# Side-chain replacements in a nanobody designed against a KaiB family protein

Target, a circadian clock KaiB family protein from an Actinomycetota bacterium: MNVGDEMATYSYRIYVVANRPSSRAALDNLRALCEASVPGDYELEVVDVLHQPDRAEVARIMVTPTVVKLAPLPRRRVIGDLSDRRLAAIALDLFGHEDEATRGGMR

Starting nanobody (VHH): QVQLVESGGGSVQAGGSLRLSCAASGSIVIFNEMGWYRQAPGKQRELVAAIRDGGTTKYADFVKGRFTISRDNAKNTVYLQMNSLKPEDTAVYYCKAILNLGPSPRSRIVYWGQGTQVTVSS

In the starting design, the binder's CDR3 loop runs alongside the target strand spanning Tyr42 to Val46, pairing with it through backbone hydrogen bonds from Arg108 and Val110. CDR3 also reaches the target's loop residue Gly40 and helix residue Arg31, while the framework meets target Ala18, Glu45, Asp48, His51 and Gln52.

All structures and binding effects described here are computed, and none is measured. Residues are numbered sequentially along each chain, without an antibody numbering scheme. Every replacement is in the binder, and each variant is built on and compared with the baseline, the best design up to that point.

## 1. p.Arg108Asp

Predicted binding to the target after p.Arg108Asp is reduced. In the baseline, this CDR3 arginine pairs through its backbone with target Tyr42 and Leu44, while its side chain lies against target Glu43 and forms a salt bridge with it. The variant cannot be placed reliably, so its contacts are unknown. Aspartate probably turns an attraction to Glu43 into a repulsion.

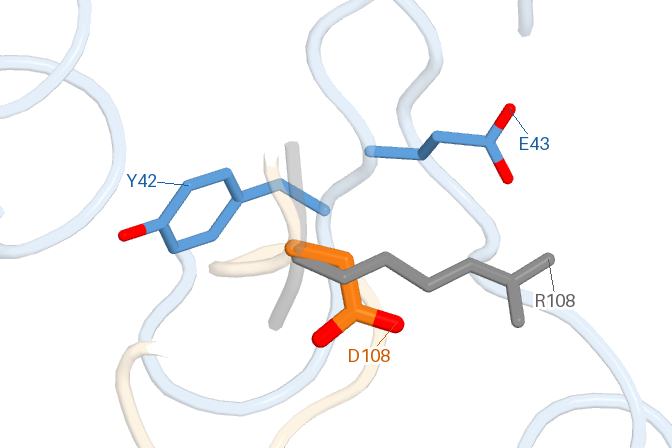
The p.Arg108Asp variant laid onto the baseline pose near target Tyr42 and Glu43, with the old side chain gray, the new one orange and target residues blue. The close-ups each come from a single predicted structure, whose polar contacts are dashed; the text follows the consensus of the predictions, so the two can differ.

## 2. p.Ser107Asp

The modelled grip of the p.Ser107Asp variant loosens. Ser107, in CDR3, hydrogen-bonds to the backbone of target Gly40 and rests against Tyr42; with aspartate, no dependable binding mode emerges. A serine hydroxyl can donate a hydrogen bond to a backbone carbonyl and a carboxylate cannot, which may explain the loss.

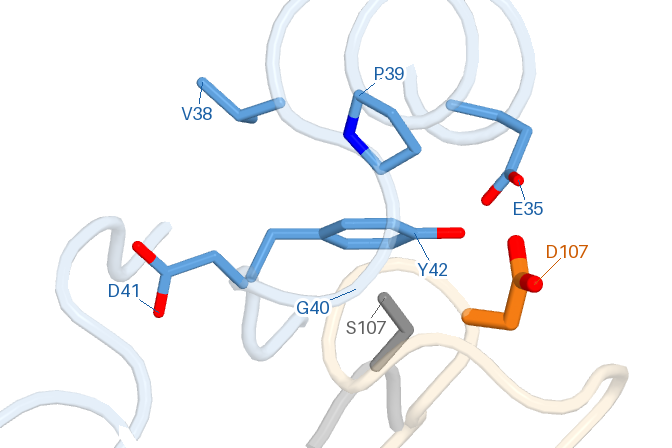
The p.Ser107Asp variant superposed on the baseline pose, with target Glu35, Gly40, Asp41 and Tyr42.

## 3. p.Ser104Asn + p.Ser107Arg + p.Arg108Lys + p.Ile109Thr

These four CDR3 replacements together give a predicted affinity loss. In the baseline, both serines bond to the backbone of target Gly40, Arg108 engages Glu43, and Ile109 sits against Leu44. The variant's position is uncertain. Larger residues may fit poorly beside Gly40, and threonine offers less nonpolar surface than isoleucine, but no single replacement can be blamed.

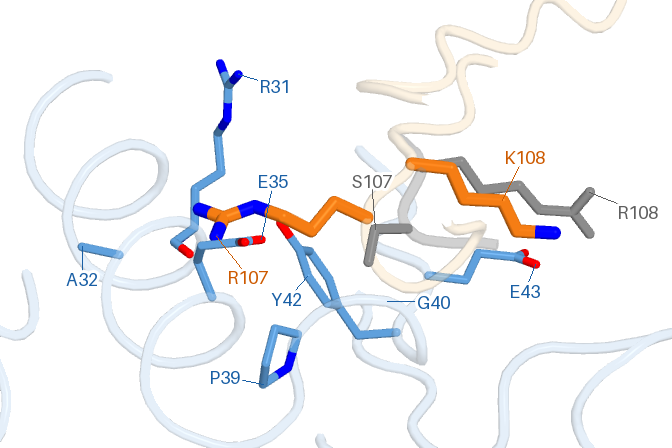
The p.Ser107Arg and p.Arg108Lys replacements overlaid on the baseline pose, near target Glu35, Gly40, Tyr42 and Glu43.

## 4. p.Arg108Phe

The p.Arg108Phe variant is expected to be a worse binder. It has no well-defined pose. An aromatic ring could cover part of target Glu43, as arginine does, but cannot form the salt bridge, so the lost positive charge is a plausible cause.

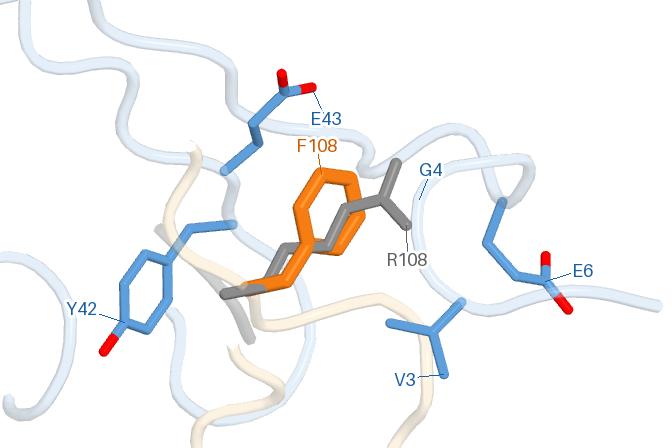
The p.Arg108Phe replacement with target Glu6, Tyr42 and Glu43.

## 5. p.Ile109Ala

Computed binding after p.Ile109Ala is reduced. Ile109 makes a hydrophobic contact with target Leu44, between the two CDR3 residues that pair with the strand. The variant's placement is unresolved, but a lone methyl group is probably too short to preserve that packing.

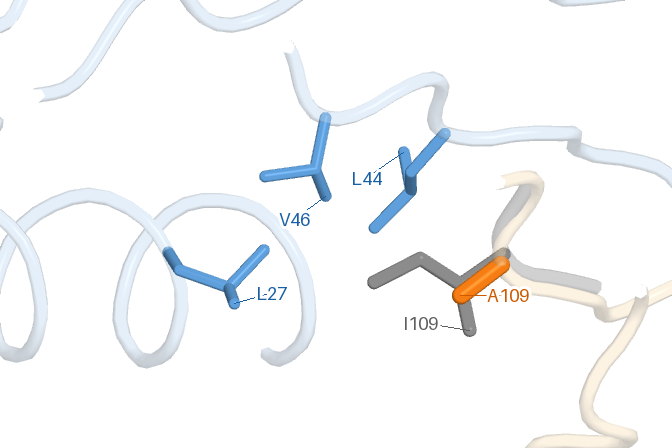
The p.Ile109Ala replacement with target Leu27, Leu44 and Val46.

## 6. p.Val110Arg

Predicted affinity goes down with p.Val110Arg. Val110 lies against target Glu43 and bonds through its backbone to Leu44 and Val46. Despite the acidic residues nearby, the arginine variant settles into no reliable position. Valine's branched side chain favors an extended strand, which may matter more here than added charge.

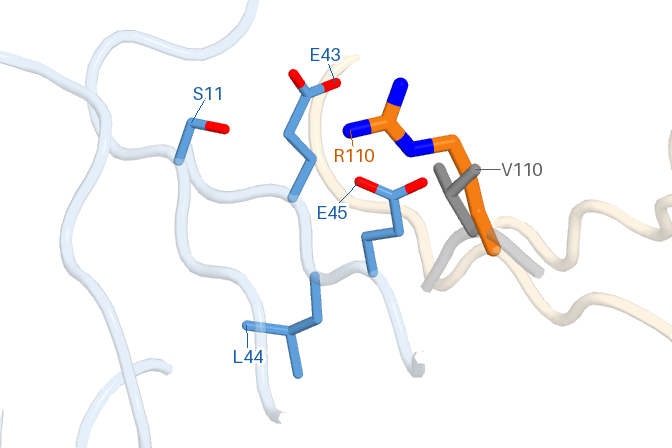
The p.Val110Arg replacement with target Glu43, Leu44 and Glu45.

## 7. p.Arg108Leu

The predicted grip of the p.Arg108Leu variant loosens. Leucine can mimic the hydrocarbon portion of arginine but offers no charge to target Glu43, and the pose again becomes uncertain. As with phenylalanine, nonpolar bulk alone appears insufficient.

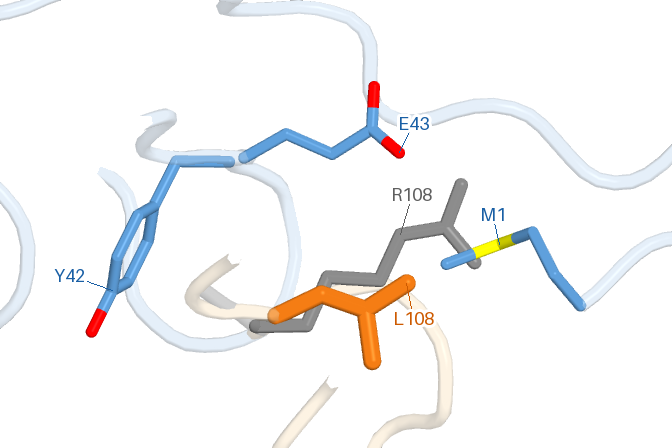
The p.Arg108Leu replacement with target Met1, Tyr42 and Glu43.

## 8. p.Arg108Lys

On its own, p.Arg108Lys gives a predicted affinity gain. Lysine keeps the backbone pairing with target Tyr42 and Leu44 and still lies against Glu43, although the salt bridge is absent in this model. Elsewhere, binder Gln1 gains a hydrogen bond to the backbone of target Asn19, binder Arg45 gains one to target Gln52, and binder Arg106 meets target Glu6. Bonds from binder Gln3 to target Asp48 and from binder Trp112 to target Gln52 disappear.

The series suggests that position 108 suits a long, positive side chain near acidic target residues, though the local contacts do not explain lysine's advantage over arginine. Its presence in variant 3 shows that a favorable replacement can be hidden in an unfavorable group. This variant becomes the baseline.

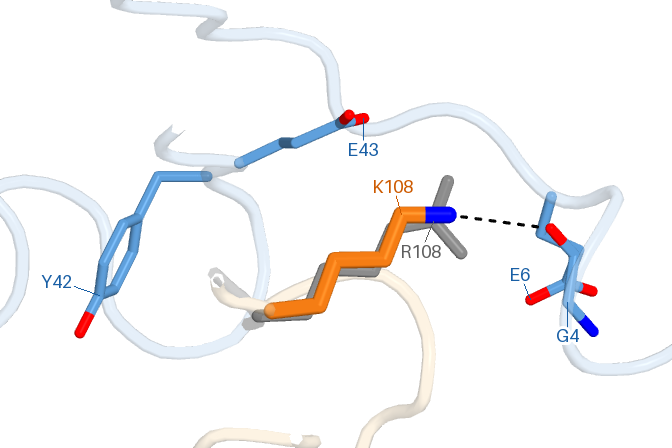
The p.Arg108Lys replacement with target Gly4, Glu6, Tyr42 and Glu43.

## 9. p.Ala50Glu + p.Ile51Leu + p.Leu101Val + p.Tyr111Phe

This combination is predicted to be a much worse binder. Ala50 and Ile51, in CDR2, have no persistent target contacts in the baseline. In CDR3, Leu101 rests on target Arg31 and Tyr42, and Tyr111 on Val46. The variant cannot be positioned with confidence. Shortening Leu101 or adding a charge at position 50 could contribute, but the four effects are inseparable.

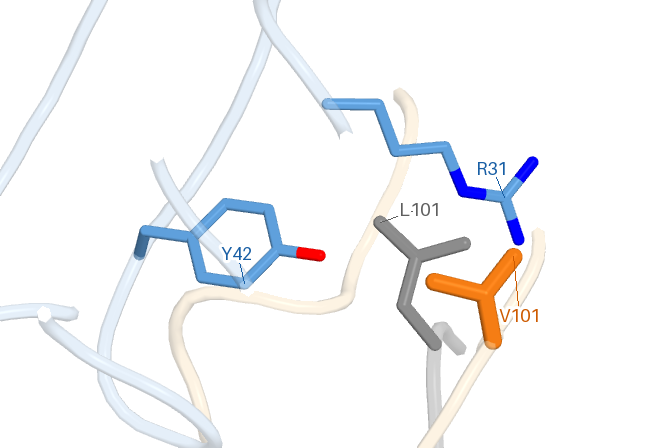
The p.Leu101Val replacement laid onto the baseline pose, with target Arg31 and Tyr42.

## 10. p.Ser104Gln

Modelled binding after p.Ser104Gln is reduced. Ser104, in CDR3, sits against target Gly40 and hydrogen-bonds to its backbone. Glutamine can also donate hydrogen bonds, yet yields no dependable pose. Its greater length may be unsuited to such a close approach to the main chain.

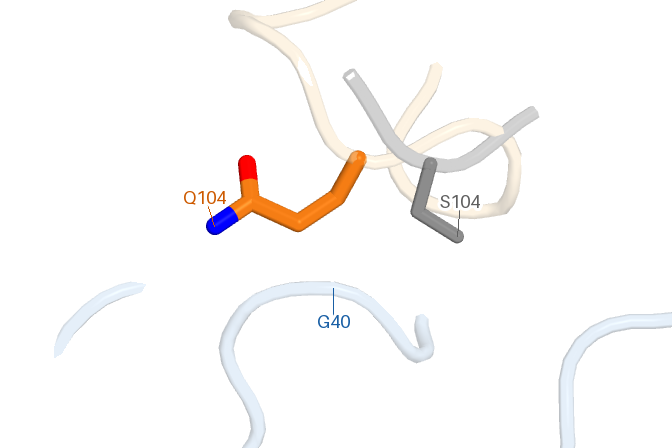
The p.Ser104Gln replacement with target Gly40.

## 11. p.Ser104Leu

Predicted affinity drops sharply with p.Ser104Leu. The pose is again unresolved. Leucine adds bulk and also lacks a side-chain donor for target Gly40, which may be why it fares worse than glutamine. Both results point to a small polar residue here.

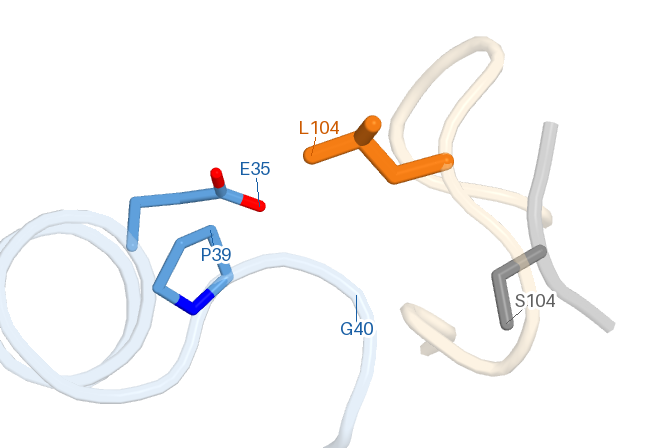
The p.Ser104Leu replacement with target Glu35, Pro39 and Gly40.

## 12. p.Arg52Gln

The computed grip of the p.Arg52Gln variant loosens greatly. In the baseline, this CDR2 arginine touches only target Met1, and the variant has no reliable placement. That contact hardly explains so large a loss, though arginine's reach or charge may help it engage the target's acidic N-terminal segment.

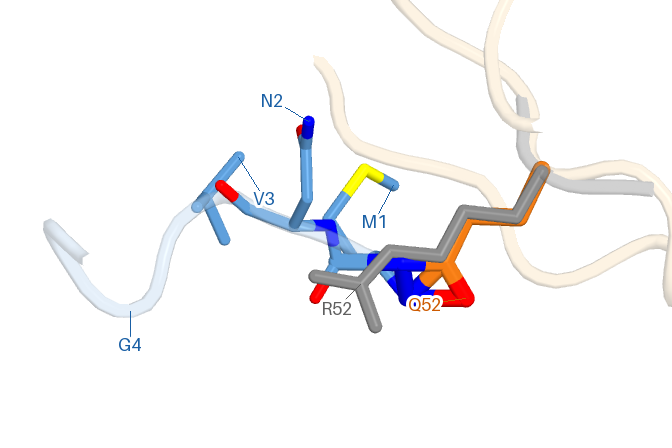
The p.Arg52Gln replacement with target Met1, Asn2, Val3 and Gly4.

## 13. p.Arg106Gly

The p.Arg106Gly variant shows a large predicted affinity loss. Arg106, in CDR3, lies against target Glu6 and Ala8, hydrogen-bonds to Thr9 and the Met7 backbone, and forms a salt bridge with Asp41. It thus links the target's N-terminal segment to the loop preceding the paired strand. Glycine removes the whole side chain and adds flexibility, either of which may account for the variant's undefined pose.

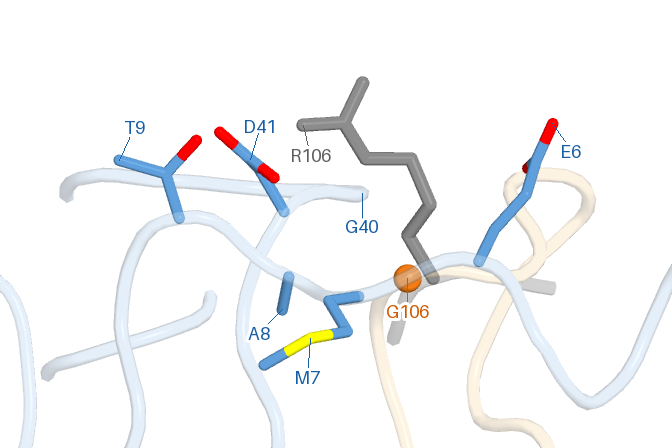
The p.Arg106Gly variant superposed on the baseline pose, with target Glu6, Met7, Ala8, Thr9 and Asp41.

## 14. p.Arg106Leu

The p.Arg106Leu variant is expected to be a far worse binder. It too lacks a trustworthy pose. Leucine retains bulk but cannot reproduce the salt bridge to target Asp41 or the side-chain hydrogen bonds. Taken with glycine, this suggests that arginine's charged, polar end is important.

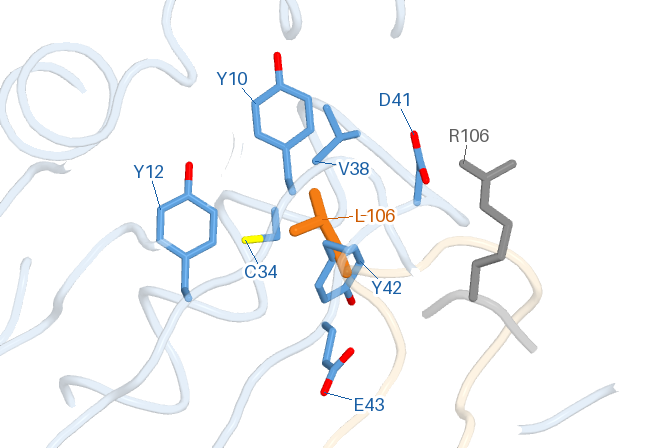
The p.Arg106Leu variant overlaid on the baseline pose, with target Tyr10, Asp41, Tyr42 and Glu43.

## 15. p.Ile109Met

Predicted binding after p.Ile109Met is reduced. Methionine keeps isoleucine's contact with target Leu44 and additionally reaches Leu27, so the contacts alone do not explain the decline. Its flexible, unbranched side chain may support the CDR3 strand less well.

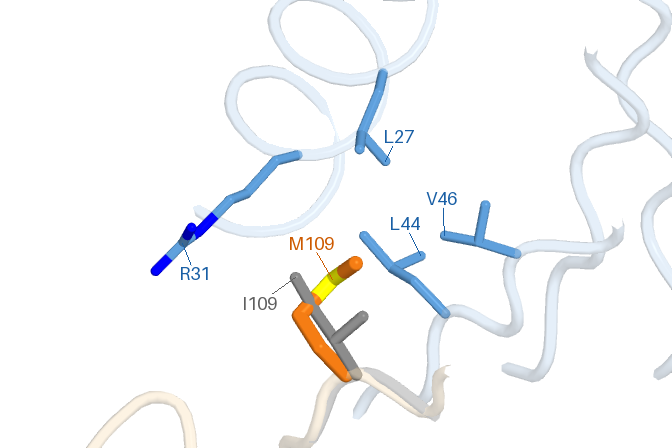
The p.Ile109Met replacement with target Leu27, Arg31, Leu44 and Val46.

## 16. p.Asn100Leu

Predicted affinity rises sharply with p.Asn100Leu. Asn100, in CDR3, has no lasting target contact, whereas leucine packs against target Val3. Binder Glu33 gains a hydrogen bond to target Asn2, and binder Gln3 now touches and bonds to target His51. The bonds from binder Gln1 to target Asn19 and binder Arg45 to target Gln52 are lost, but Arg45 also escapes a close approach to the like-charged target Arg55.

A nonpolar partner for Val3 plausibly helps secure the target's N-terminal segment, although the distant changes may contribute. This variant becomes the baseline.

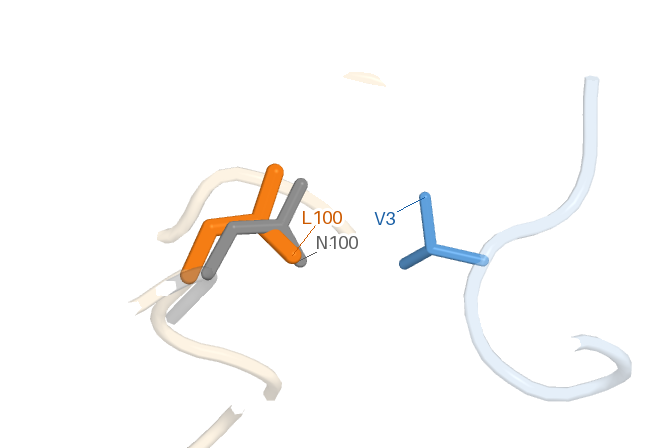
The p.Asn100Leu replacement with target Val3.

## 17. p.Asn32Asp + p.Glu33Val + p.Asp53Ser + p.Thr56Gly

The modelled grip of this variant tightens. In CDR1, Glu33 touches target Asn2 and Val3 and hydrogen-bonds to Asn2 and the backbone of Val3 and Gly4; valine retains only the Val3 packing. Position 32 in CDR1 and position 53 in CDR2 make no stable target contact before or after. Gly56, in CDR2, grazes target Met1, which threonine does not steadily contact.

The surrounding contacts rearrange. Binder Ala50 meets target Val3, and binder Arg52 rests on Met1 and bonds to the Asn2 backbone. Binder Ile98 and Leu100 leave Val3, and binder Lys58 leaves Asn2. A less polar, less acidic surface may suit this target segment, but no replacement is isolated. All four enter the baseline.

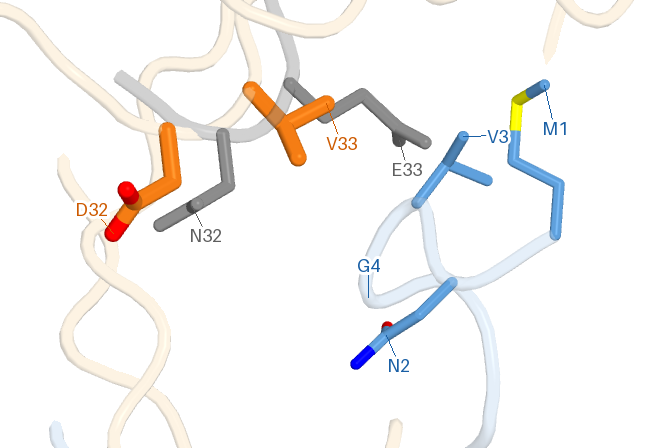
The p.Glu33Val and p.Asn32Asp replacements with target Met1, Asn2, Val3 and Gly4.

## 18. p.Ile28Asp

The p.Ile28Asp variant gives approximate parity in predicted affinity. Neither residue at this CDR1 position is in sustained contact with the target, which probably explains why so large a chemical change is tolerated. The replacement is not carried forward.

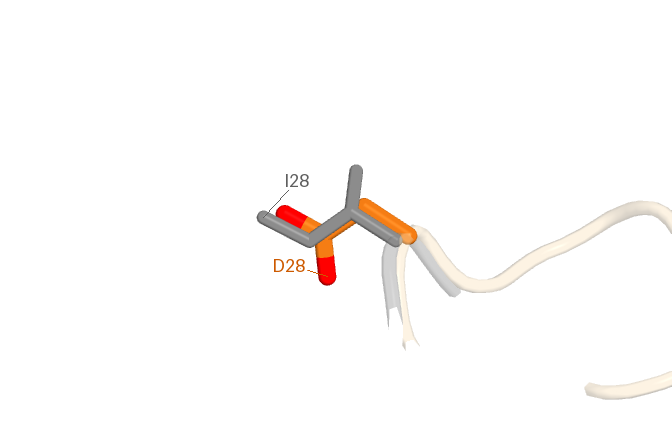
The p.Ile28Asp replacement, with no target residue near enough to be drawn.

## 19. p.Ile109Phe

The p.Ile109Phe variant is predicted to be a much worse binder. The ring keeps the contact with target Leu44 and adds Leu27, Arg31 and Val46, while binder Pro105 loses target Glu6 and binder Lys108 loses target Gly4. The extra bulk may shift CDR3 relative to the N-terminal segment. As with methionine, touching more residues does not make a better design, and isoleucine is retained.

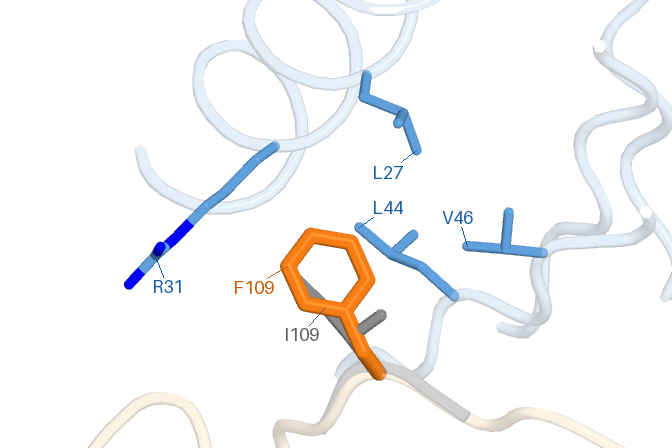
The p.Ile109Phe replacement with target Leu27, Arg31, Leu44 and Val46.

## Final design

The best design is variant 17, which carries p.Asn32Asp + p.Glu33Val + p.Asp53Ser + p.Thr56Gly + p.Asn100Leu + p.Arg108Lys. It is predicted to bind far better than the starting nanobody, with a confidently modelled interface.

Final sequence: QVQLVESGGGSVQAGGSLRLSCAASGSIVIFDVMGWYRQAPGKQRELVAAIRSGGGTKYADFVKGRFTISRDNAKNTVYLQMNSLKPEDTAVYYCKAILLLGPSPRSKIVYWGQGTQVTVSS

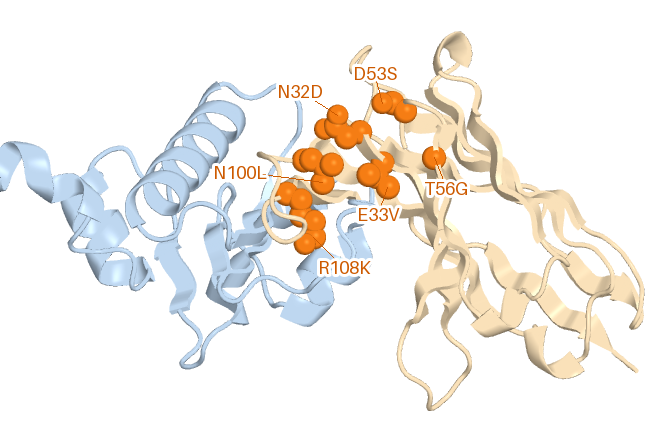
The final complex, with the target pale blue, the binder pale orange and side chains that differ from the start shown as orange spheres.

## What the predictions favor for this target

The predictions favor a CDR3 whose backbone pairs with target Tyr42, Leu44 and Val46. Along this stretch, branched aliphatic residues do best: Val110, and Ile109 against target Leu44, where smaller, more flexible and aromatic alternatives all fare worse. Binder Leu101 covers target Arg31 and Tyr42, and Tyr111 covers Val46, though neither is varied alone. Framework contacts with target Ala18, Glu45, His51 and Gln52 extend the interface.

Long, positive side chains are favored opposite the target's acidic residues. In the final model, binder Arg106 forms salt bridges with target Glu6 and Asp41, and Lys108 with Glu43. Small hydroxyl-bearing residues, binder Ser104 and Ser107, suit the backbone around target Gly40.

The target's N-terminal segment appears to reward nonpolar partners flanked by basic ones. Binder Leu100 lies against target Asn2, Val33 and Ala50 meet Val3, Arg52 holds Met1 and Asn2, and Lys58 pairs with Asp5. Of these, only Leu100 and Arg52 are supported by single replacements.

The predictions argue against removing the positive charge at binder position 52, 106 or 108, enlarging position 104, placing an acid at 107 or 108, or putting arginine at 110. They also caution against enlarging position 109 merely to gain contacts.